The starting design was an 81-residue minibinder aimed at a DUF7736 domain-containing protein from Enterococcus. Every structure and every effect on binding described here came from computational prediction, and none was measured.

Target sequence: MSMTKEEKVILSAYTGYYLTNDFDAIHEYINQILGRTVTIDELFEFEILEEIQRKSKEDFVKVIYS

Starting design: MEEELFRNLDPRAREKLKEVYEELQEAYEAAERALERGEAEVVKTEGGRVVRFRTEDGELRIPLTPEAIRILREIGRAVFQ

Co-folded model of the target and the binder:
Amino acid sequence: MSMTKEEKVILSAYTGYYLTNDFDAIHEYINQILGRTVTIDELFEFEILEEIQRKSKEDFVKVIYS
Amino acid sequence: MEEELFRNLDPRAREKLKEVYEELQEAYEAAERALERGEAEVVKTEGGRVVRFRTEDGELRIPLTPEAIRILREIGRAVFQ
């Protein structure tokens, strides 16, 4: 596996596949890109997942072209 | 539409995307196997089922949803077109 933890955090947020066990890192990243604190229960709501994907897209593209 | 995101990838970006695809595919398949073996916990969410299970490196949480399959298929198409 050649991906870094930081890359896995971004990929986890964008795809919804949590590819690292550092769930706090993923949650912190999501709070940062959304600009607010979301609860763990909210993280898997359809509208929140869509917003996460939309807001993480630029970072995901950077991972692909890194 | 994610198709525009992945159009005309250069070879280096395509290889990176292939690594992403392989990671997602491996995780999805591991989640299915963990369920079959009774070694996983299913968490029901508004978006569908999320499977929690242990690996050598710790616990993973992988969705078994139509959306998860759609994302995997779109990335696969971009990698292998």
């Amino acid at each position: 596996m050649s991906m870094t933890k930081e890359e896995k955090v971004i990929l986890s947020a964008y795809t919804g596949y949590y590819l690292t066990n550092d769930f706090d890192a993923i949650h912190e990243y999501i709070n940062q890109i959304l600009g607010r604190t979301v609860t763990i229960d909210e993280l898997f709501e359809f509208e929140i997942l869509e917003e996460i994907q939309r807001k993480s897209k630029e970072d995901f593209v950077k991972v692909i072209y890194s | 539409m994610e198709e525009e995101l992945f159009r005309n990838l250069d070879p280096r970006a395509r290889e990176k995307l292939k690594e992403v695809y392989e990671e997602l595919q491996e995780a999805y398949e591991a989640a299915e196997r963990a369920l079959e073996r009774g070694e996983a916990e299913v968490v029901k969410t508004e978006g569908g089922r999320v499977v929690r299970f242990r690996t050598e490196d710790g616990e993973l949480r992988i969705p078994l949803t139509p959306e998860a399959i759609r994302i995997l298929r779109e990335i696969g198409r971009a990698v292998f077109q």

The binder's first two helices lay against a largely nonpolar face of the target. Binder L5, F6, A13 and L17 met the stretch from target K57 to Y65, while binder K16 formed a salt bridge with target E7. Further along helix 2, binder V20 rested on target L11, and binder L24 on target T15, Y17 and L19. Strand 3 ran beside the target loop from G16 to N21, with a backbone hydrogen bond between binder R61 and target Y18. Strands 1 and 2 reached target F44, and helix 3 touched target T15 and Y17.

## Mutant 1: L5D

L5D, in helix 1, was predicted to be helpful and became the running best. The leucine had packed against target K57 and V61. Aspartate kept that packing and added a salt bridge to K57, along with a backbone hydrogen bond to target Y65. Binder L9 also settled onto Y65, although the backbone bond between binder G47 and target F44 was lost. A carboxylate is a natural partner for lysine, but with several contacts shifting, the salt bridge need not have been the source of the gain.

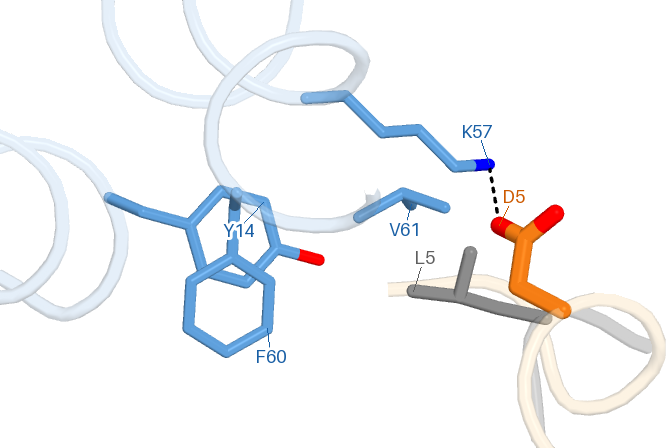
L5D is shown with the old side chain in gray, the new one in orange, and target Y14, K57, F60 and V61 in blue. Dashes in these pictures mark polar contacts in a single prediction; the text follows the consensus of the predictions, so the two can differ.

## Mutant 2: D5E/L9I/L60I

The combination D5E/L9I/L60I was predicted to be very harmful, so the running best stood. The longer glutamate lost the salt bridge to target K57 and the packing on K57 and V61. In the loop after helix 1, isoleucine met target Y65 as leucine had. On strand 3, binder I60 gave up target L19 and only grazed F23, while neighboring binder R61 lost its backbone bond to target Y18. Branching close to the backbone may have disturbed that pairing, though no substitution could be blamed individually.

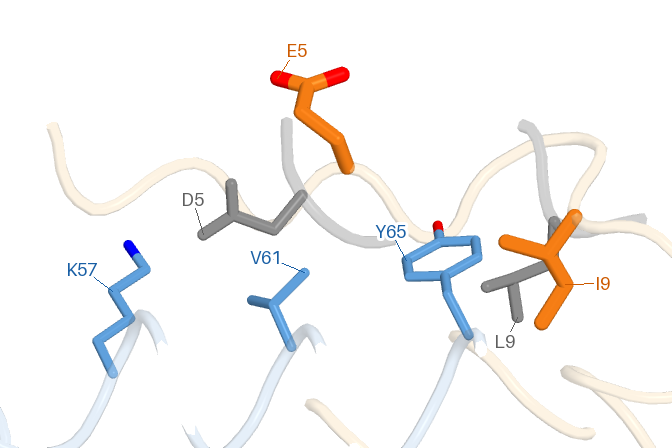
D5E and L9I are shown with target K57, V61 and Y65.

## Mutant 3: M1S/L9A/V43R

M1S/L9A/V43R was predicted to be helpful, and all three substitutions were carried forward. On strand 1, valine had made no lasting contact, whereas arginine had the reach and charge to form a salt bridge with target D41. The other two substitutions removed bulk. Serine gave up the methionine's packing on target Y14, and alanine only brushed target Y65. Binder E2 and F6 took over those respective tyrosines, suggesting that helix 1 had resettled. The benefit could be assigned only to the group.

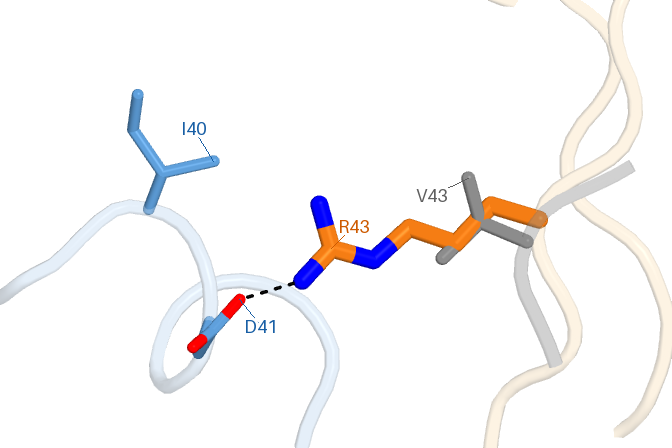
V43R is shown beside target I40 and D41.

## Mutant 4: G47R/L60R/A68R

For G47R/L60R/A68R the predicted effect was severely harmful, and the mutant was dropped. It could not be placed on the target with confidence, so no new contacts could be interpreted. Previously, binder G47 in a loop had skimmed target F46, and binder L60 had packed on target L19. Binder A68 in helix 3 had sat against target Y17 and made a backbone hydrogen bond to it. A long, charged side chain might not fit that close approach, but this explanation was not tested alone.

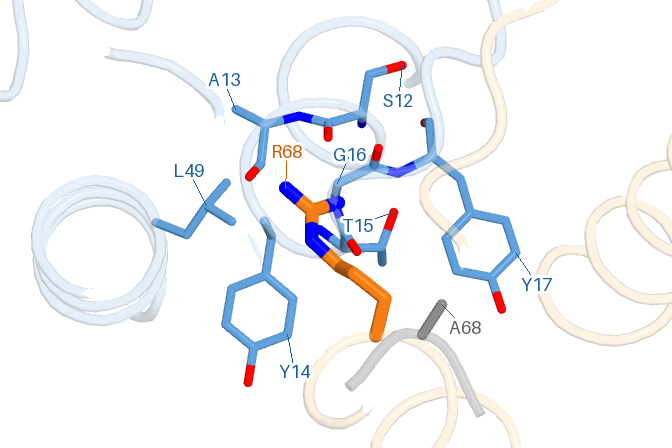
A68R, with the mutant laid onto the earlier design's pose, is shown near target Y14, T15, G16, Y17 and L49.

## Mutant 5: E59Q

E59Q, on strand 3, was predicted to be strongly harmful and was not kept. Glutamate had packed on target F23, whereas glutamine made only glancing contact with N21 and F23. Far from the substitution, binder E2 lost target Y14 and binder F6 lost target Y65. Swapping a carboxylate for an amide removes charge while hardly changing shape, and the local contacts did not explain so large a decline.

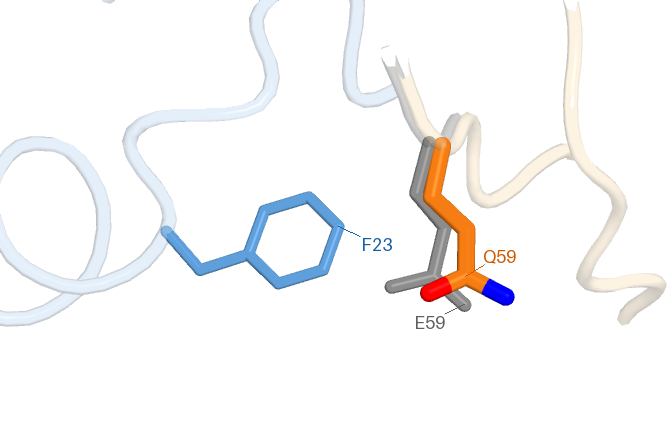
E59Q is shown next to target F23.

## Mutant 6: A27L/L60R/I62A

A new running best came from A27L/L60R/I62A, which was predicted to be helpful. In helix 2, alanine had scarcely reached target Y17 and L19, and the larger leucine now packed on Y17. On strand 3, binder A62 still contacted Y17 despite being smaller, so the two substitutions may have traded bulk around the same ring.

Binder R60 retained the leucine's contact with target L19 and extended to T20. Arginine can pack through its aliphatic stem while leaving its charged tip exposed. Its presence here showed that L60R, also part of mutant 4, was not harmful in every setting.

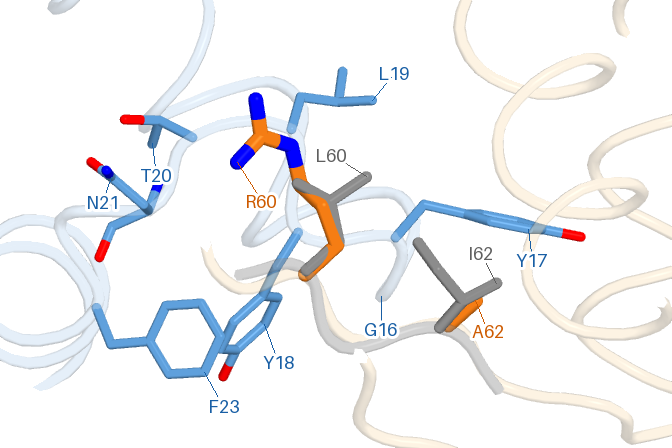
L60R and I62A are shown along the target loop from G16 to N21, with target F23.

## Mutant 7: R60K

R60K was predicted to be highly harmful, leaving arginine in the running best. Lysine lost the packing on target L19 and T20 and only brushed Y18 and F23. Nearby, binder R61 came off target F23, and binder A68 lost its backbone bond to target Y17. Positive charge alone was evidently insufficient. Arginine's longer reach and flat guanidinium group probably suited this loop better.

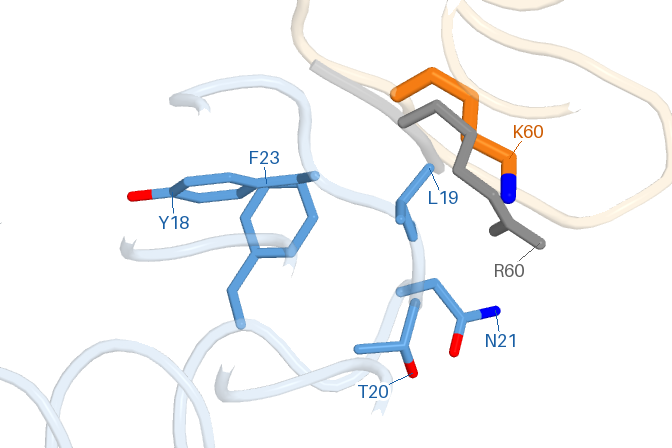
R60K is shown with target Y18, L19, T20, N21 and F23.

## Mutant 8: E2I/R60L/L72N

Together, E2I/R60L/L72N were predicted to be very harmful, and none was retained. In helix 1, isoleucine still packed on target Y14 but could not make the glutamate's hydrogen bond. Restoring leucine at binder position 60 did not restore its original contact with target L19, and it merely grazed F23. In helix 3, asparagine lost the leucine's light touch on target Y17. Helix 2 also lost packing on target M3, Y17 and L19. Losing arginine was a plausible contributor, given R60K, but the three effects were not separated.

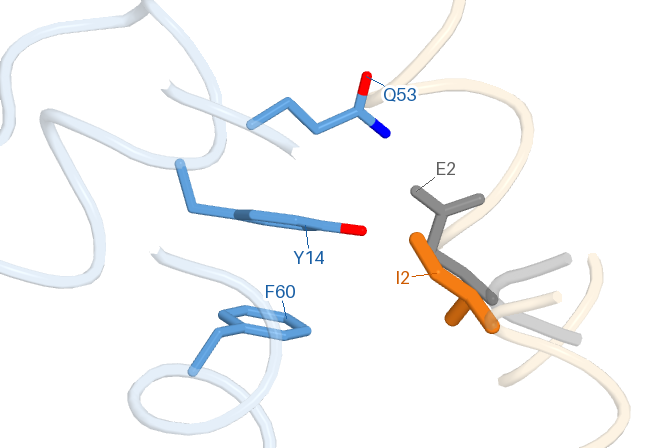
E2I is shown with target Y14, Q53 and F60.

## Mutant 9: E2L

E2L was predicted to be harmless but brought no gain, so glutamate stayed. Leucine surrendered both the hydrogen bond and the packing with target Y14, and rested on target F60 instead. Binder D5 also gained contacts with target V61 and Y65. These may have compensated, and the bond to Y14 appeared dispensable.

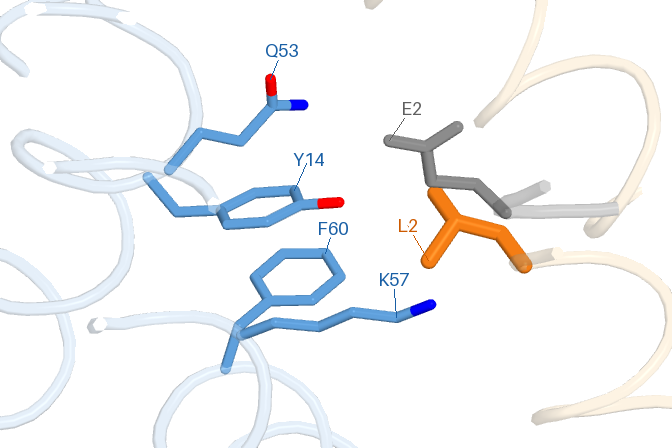
E2L is shown among target Y14, Q53, K57 and F60.

## Mutant 10: R12Y

The predicted effect of R12Y, in helix 2, was severely harmful, and it was discarded. Both arginine and tyrosine made only marginal contact with target S66, the last residue of the chain. Binder A13 lost target I64, while binder K16 gained target V63. A rigid aromatic ring may have been awkward at this edge, but such small contact changes did not account for the outcome.

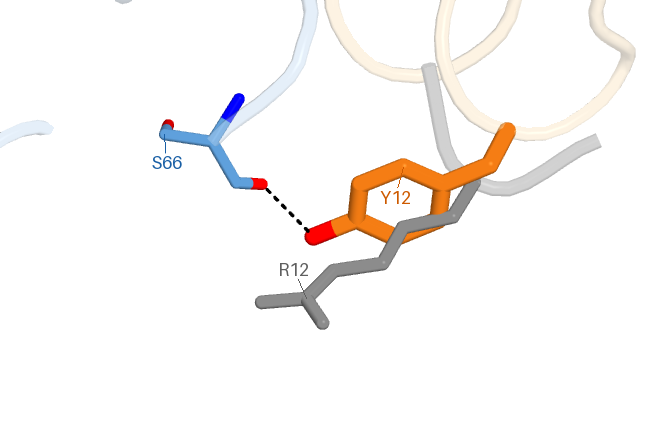
R12Y is shown near target S66.

## Mutant 11: E59P/R61I/P63V

E59P/R61I/P63V, all on strand 3, was predicted to be helpful and replaced the running best. Binder P59 packed on target N21, where glutamate had met F23. Binder I61 kept the backbone bond to target Y18 and the packing on Y18 and F23, while giving up the arginine's contacts with L43 and F44.

Binder V63 formed a backbone hydrogen bond with target G16 and packed on G16, F44 and L49. Unlike proline, valine has a backbone NH to donate, and both valine and isoleucine favor strands. Binder L27 also spread onto target Y18 and L19. Better pairing with the target loop was a reasonable explanation, although no substitution was isolated.

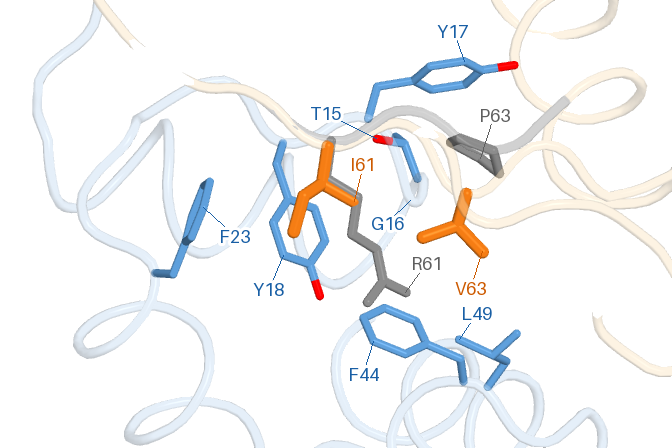
R61I and P63V are shown with target G16, Y17, Y18, F23, F44 and L49.

## Mutant 12: D5I

D5I was predicted to be harmless, with no advantage that would displace aspartate. Isoleucine lost the salt bridge to target K57 and only skimmed K57, V61 and Y65. The salt bridge was therefore apparently unnecessary in this background, which cautioned against reading L5D as a simple matter of charge pairing.

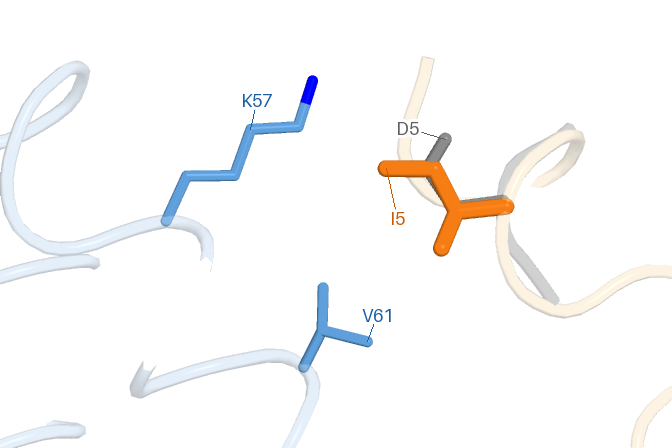
D5I is shown beside target K57 and V61.

## Mutant 13: L24F

In helix 2, L24F was predicted to be strongly harmful, and leucine was kept. Phenylalanine retained the contacts with target T15, Y17 and L19 and added L11. However, binder E2 lost its hydrogen bond to target Y14, binder D5 its salt bridge to target K57, and binder F6 its packing on target V61. The larger ring may have overfilled a well-packed site and shifted the binder, despite touching more of the target locally.

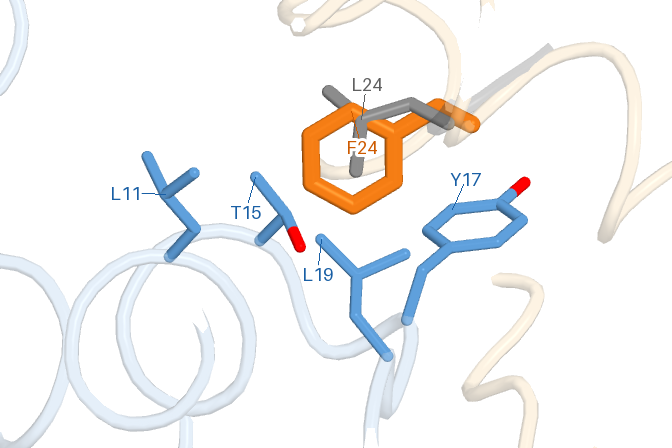
L24F is shown among target L11, T15, Y17 and L19.

## Mutant 14: R43L

R43L was predicted to be harmless, and the running best remained unchanged. Arginine had formed a salt bridge with target D41 and a hydrogen bond to its backbone, whereas leucine made no persistent contact. Binder K44 and I61 picked up packing on target F44. The ion pair seemed to contribute little overall, as is common where water competes for charged groups.

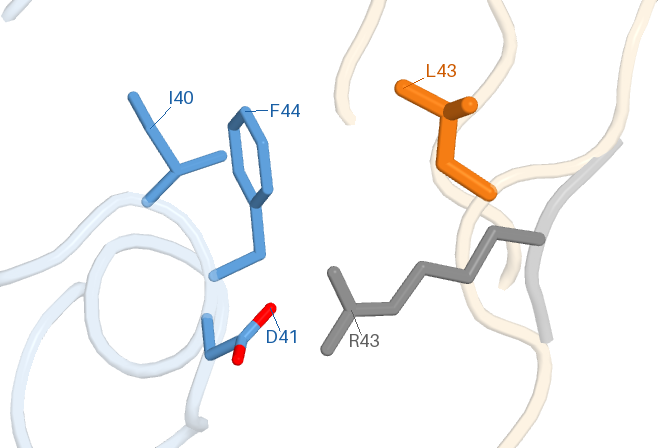
R43L is shown with target I40, D41 and F44.

## Mutant 15: D57N/I69T/R70L

D57N/I69T/R70L was predicted to be harmful and was set aside. In the loop before strand 3, asparagine lost the backbone hydrogen bond that binder D57 had made to target N21. In helix 3, threonine touched target Y17 as faintly as isoleucine had, and leucine lost the arginine's slight contact with target Q53. Binder E67 also lost its hydrogen bond to Q53, and helix 2 lost some packing. Several modest losses may have added up.

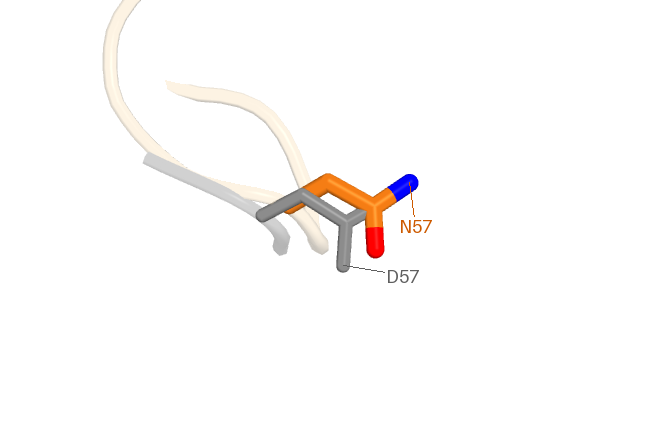
D57N is shown with no target residue close enough to be drawn.

## Mutant 16: R12T

R12T was predicted to be harmless but no improvement, so arginine remained. Threonine lost the faint contact with target S66, and the rest of the interface held. Since arginine could be replaced, the penalty for R12Y more likely came from introducing tyrosine than from removing the charge.

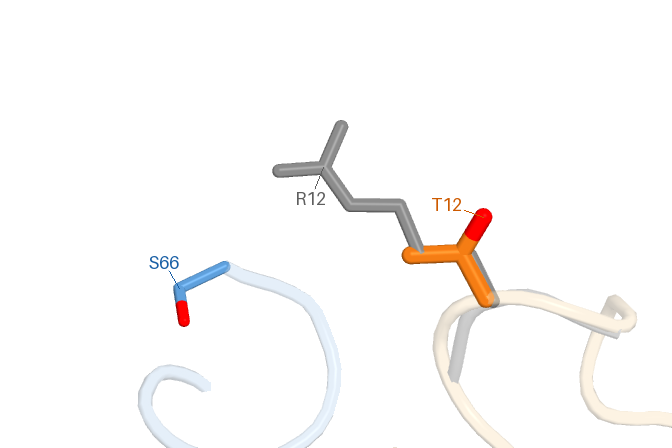
R12T is shown near target S66.

## Mutant 17: R60N

R60N was predicted to be harmful and was not adopted. The shorter asparagine lost target L19 and T20 and made only weak contact with Y18 and F23. Neighboring binder P59 also lost target N21. This echoed the lysine and leucine replacements, supporting the inference that arginine helped seat strand 3 against the loop.

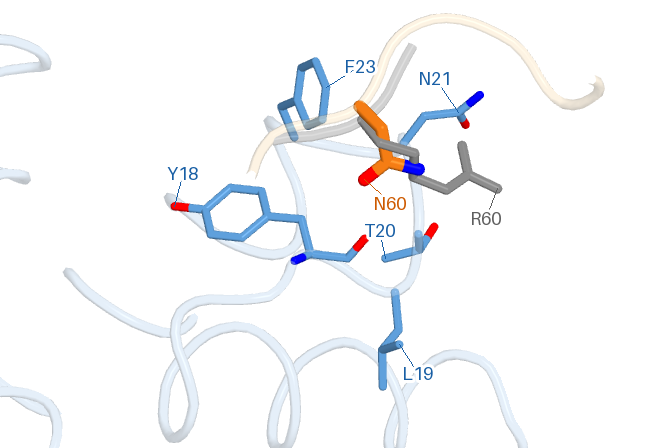
R60N is shown with target Y18, L19, T20, N21 and F23.

## The best design

Mutant 11 was the best design overall, carrying M1S/L5D/L9A/A27L/V43R/E59P/L60R/R61I/I62A/P63V. Its interface was modelled with confidence, and it was predicted to bind far better than the starting design.

Final design: SEEEDFRNADPRAREKLKEVYEELQELYEAAERALERGEAEVRKTEGGRVVRFRTEDGPRIAVLTPEAIRILREIGRAVFQ

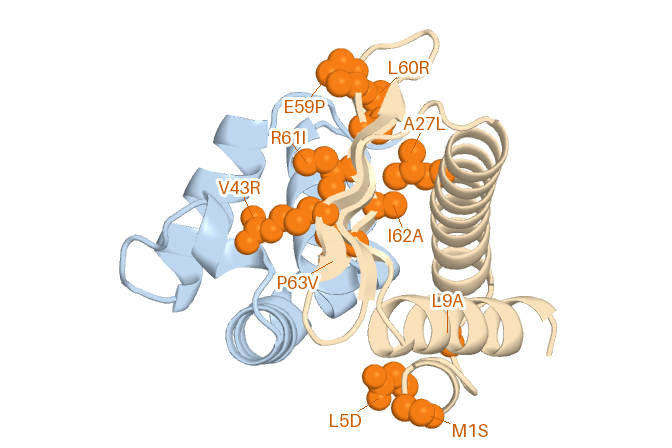
The final complex is shown with the target in pale blue, the binder in pale orange, and side chains that differ from the start as orange spheres.

## What this target wants

The predictions favored a strand paired with the target loop from G16 to N21. Binder I61 and V63 supplied backbone bonds to target Y18 and G16, with branched nonpolar side chains covering target F23, F44 and L49. Between binder P59 and I61, arginine was the preferred residue in the later designs, packing on target L19 and T20.

The favored designs also surrounded target Y17 with binder L24, L27, Y28, A68 and L72, with alanine at position 62. Binder F6, A9, A13, L17 and V20 covered the nonpolar surface formed by target L11, F60, V61, I64 and Y65, flanked by the salt bridge from binder K16 to target E7. Many of these positions were never varied, so their importance was inferred from contacts. The polar interactions of binder E2, D5 and R43 could each be removed at little predicted cost.

The predictions argued against phenylalanine at binder position 24, tyrosine at 12, glutamine at 59, and lysine or asparagine at 60. Arginine at 47 or 68 remained suspect, having been tried only in combination. Overall, they favored backbone pairing and well-fitted packing around the target loop over added bulk or charge matching alone.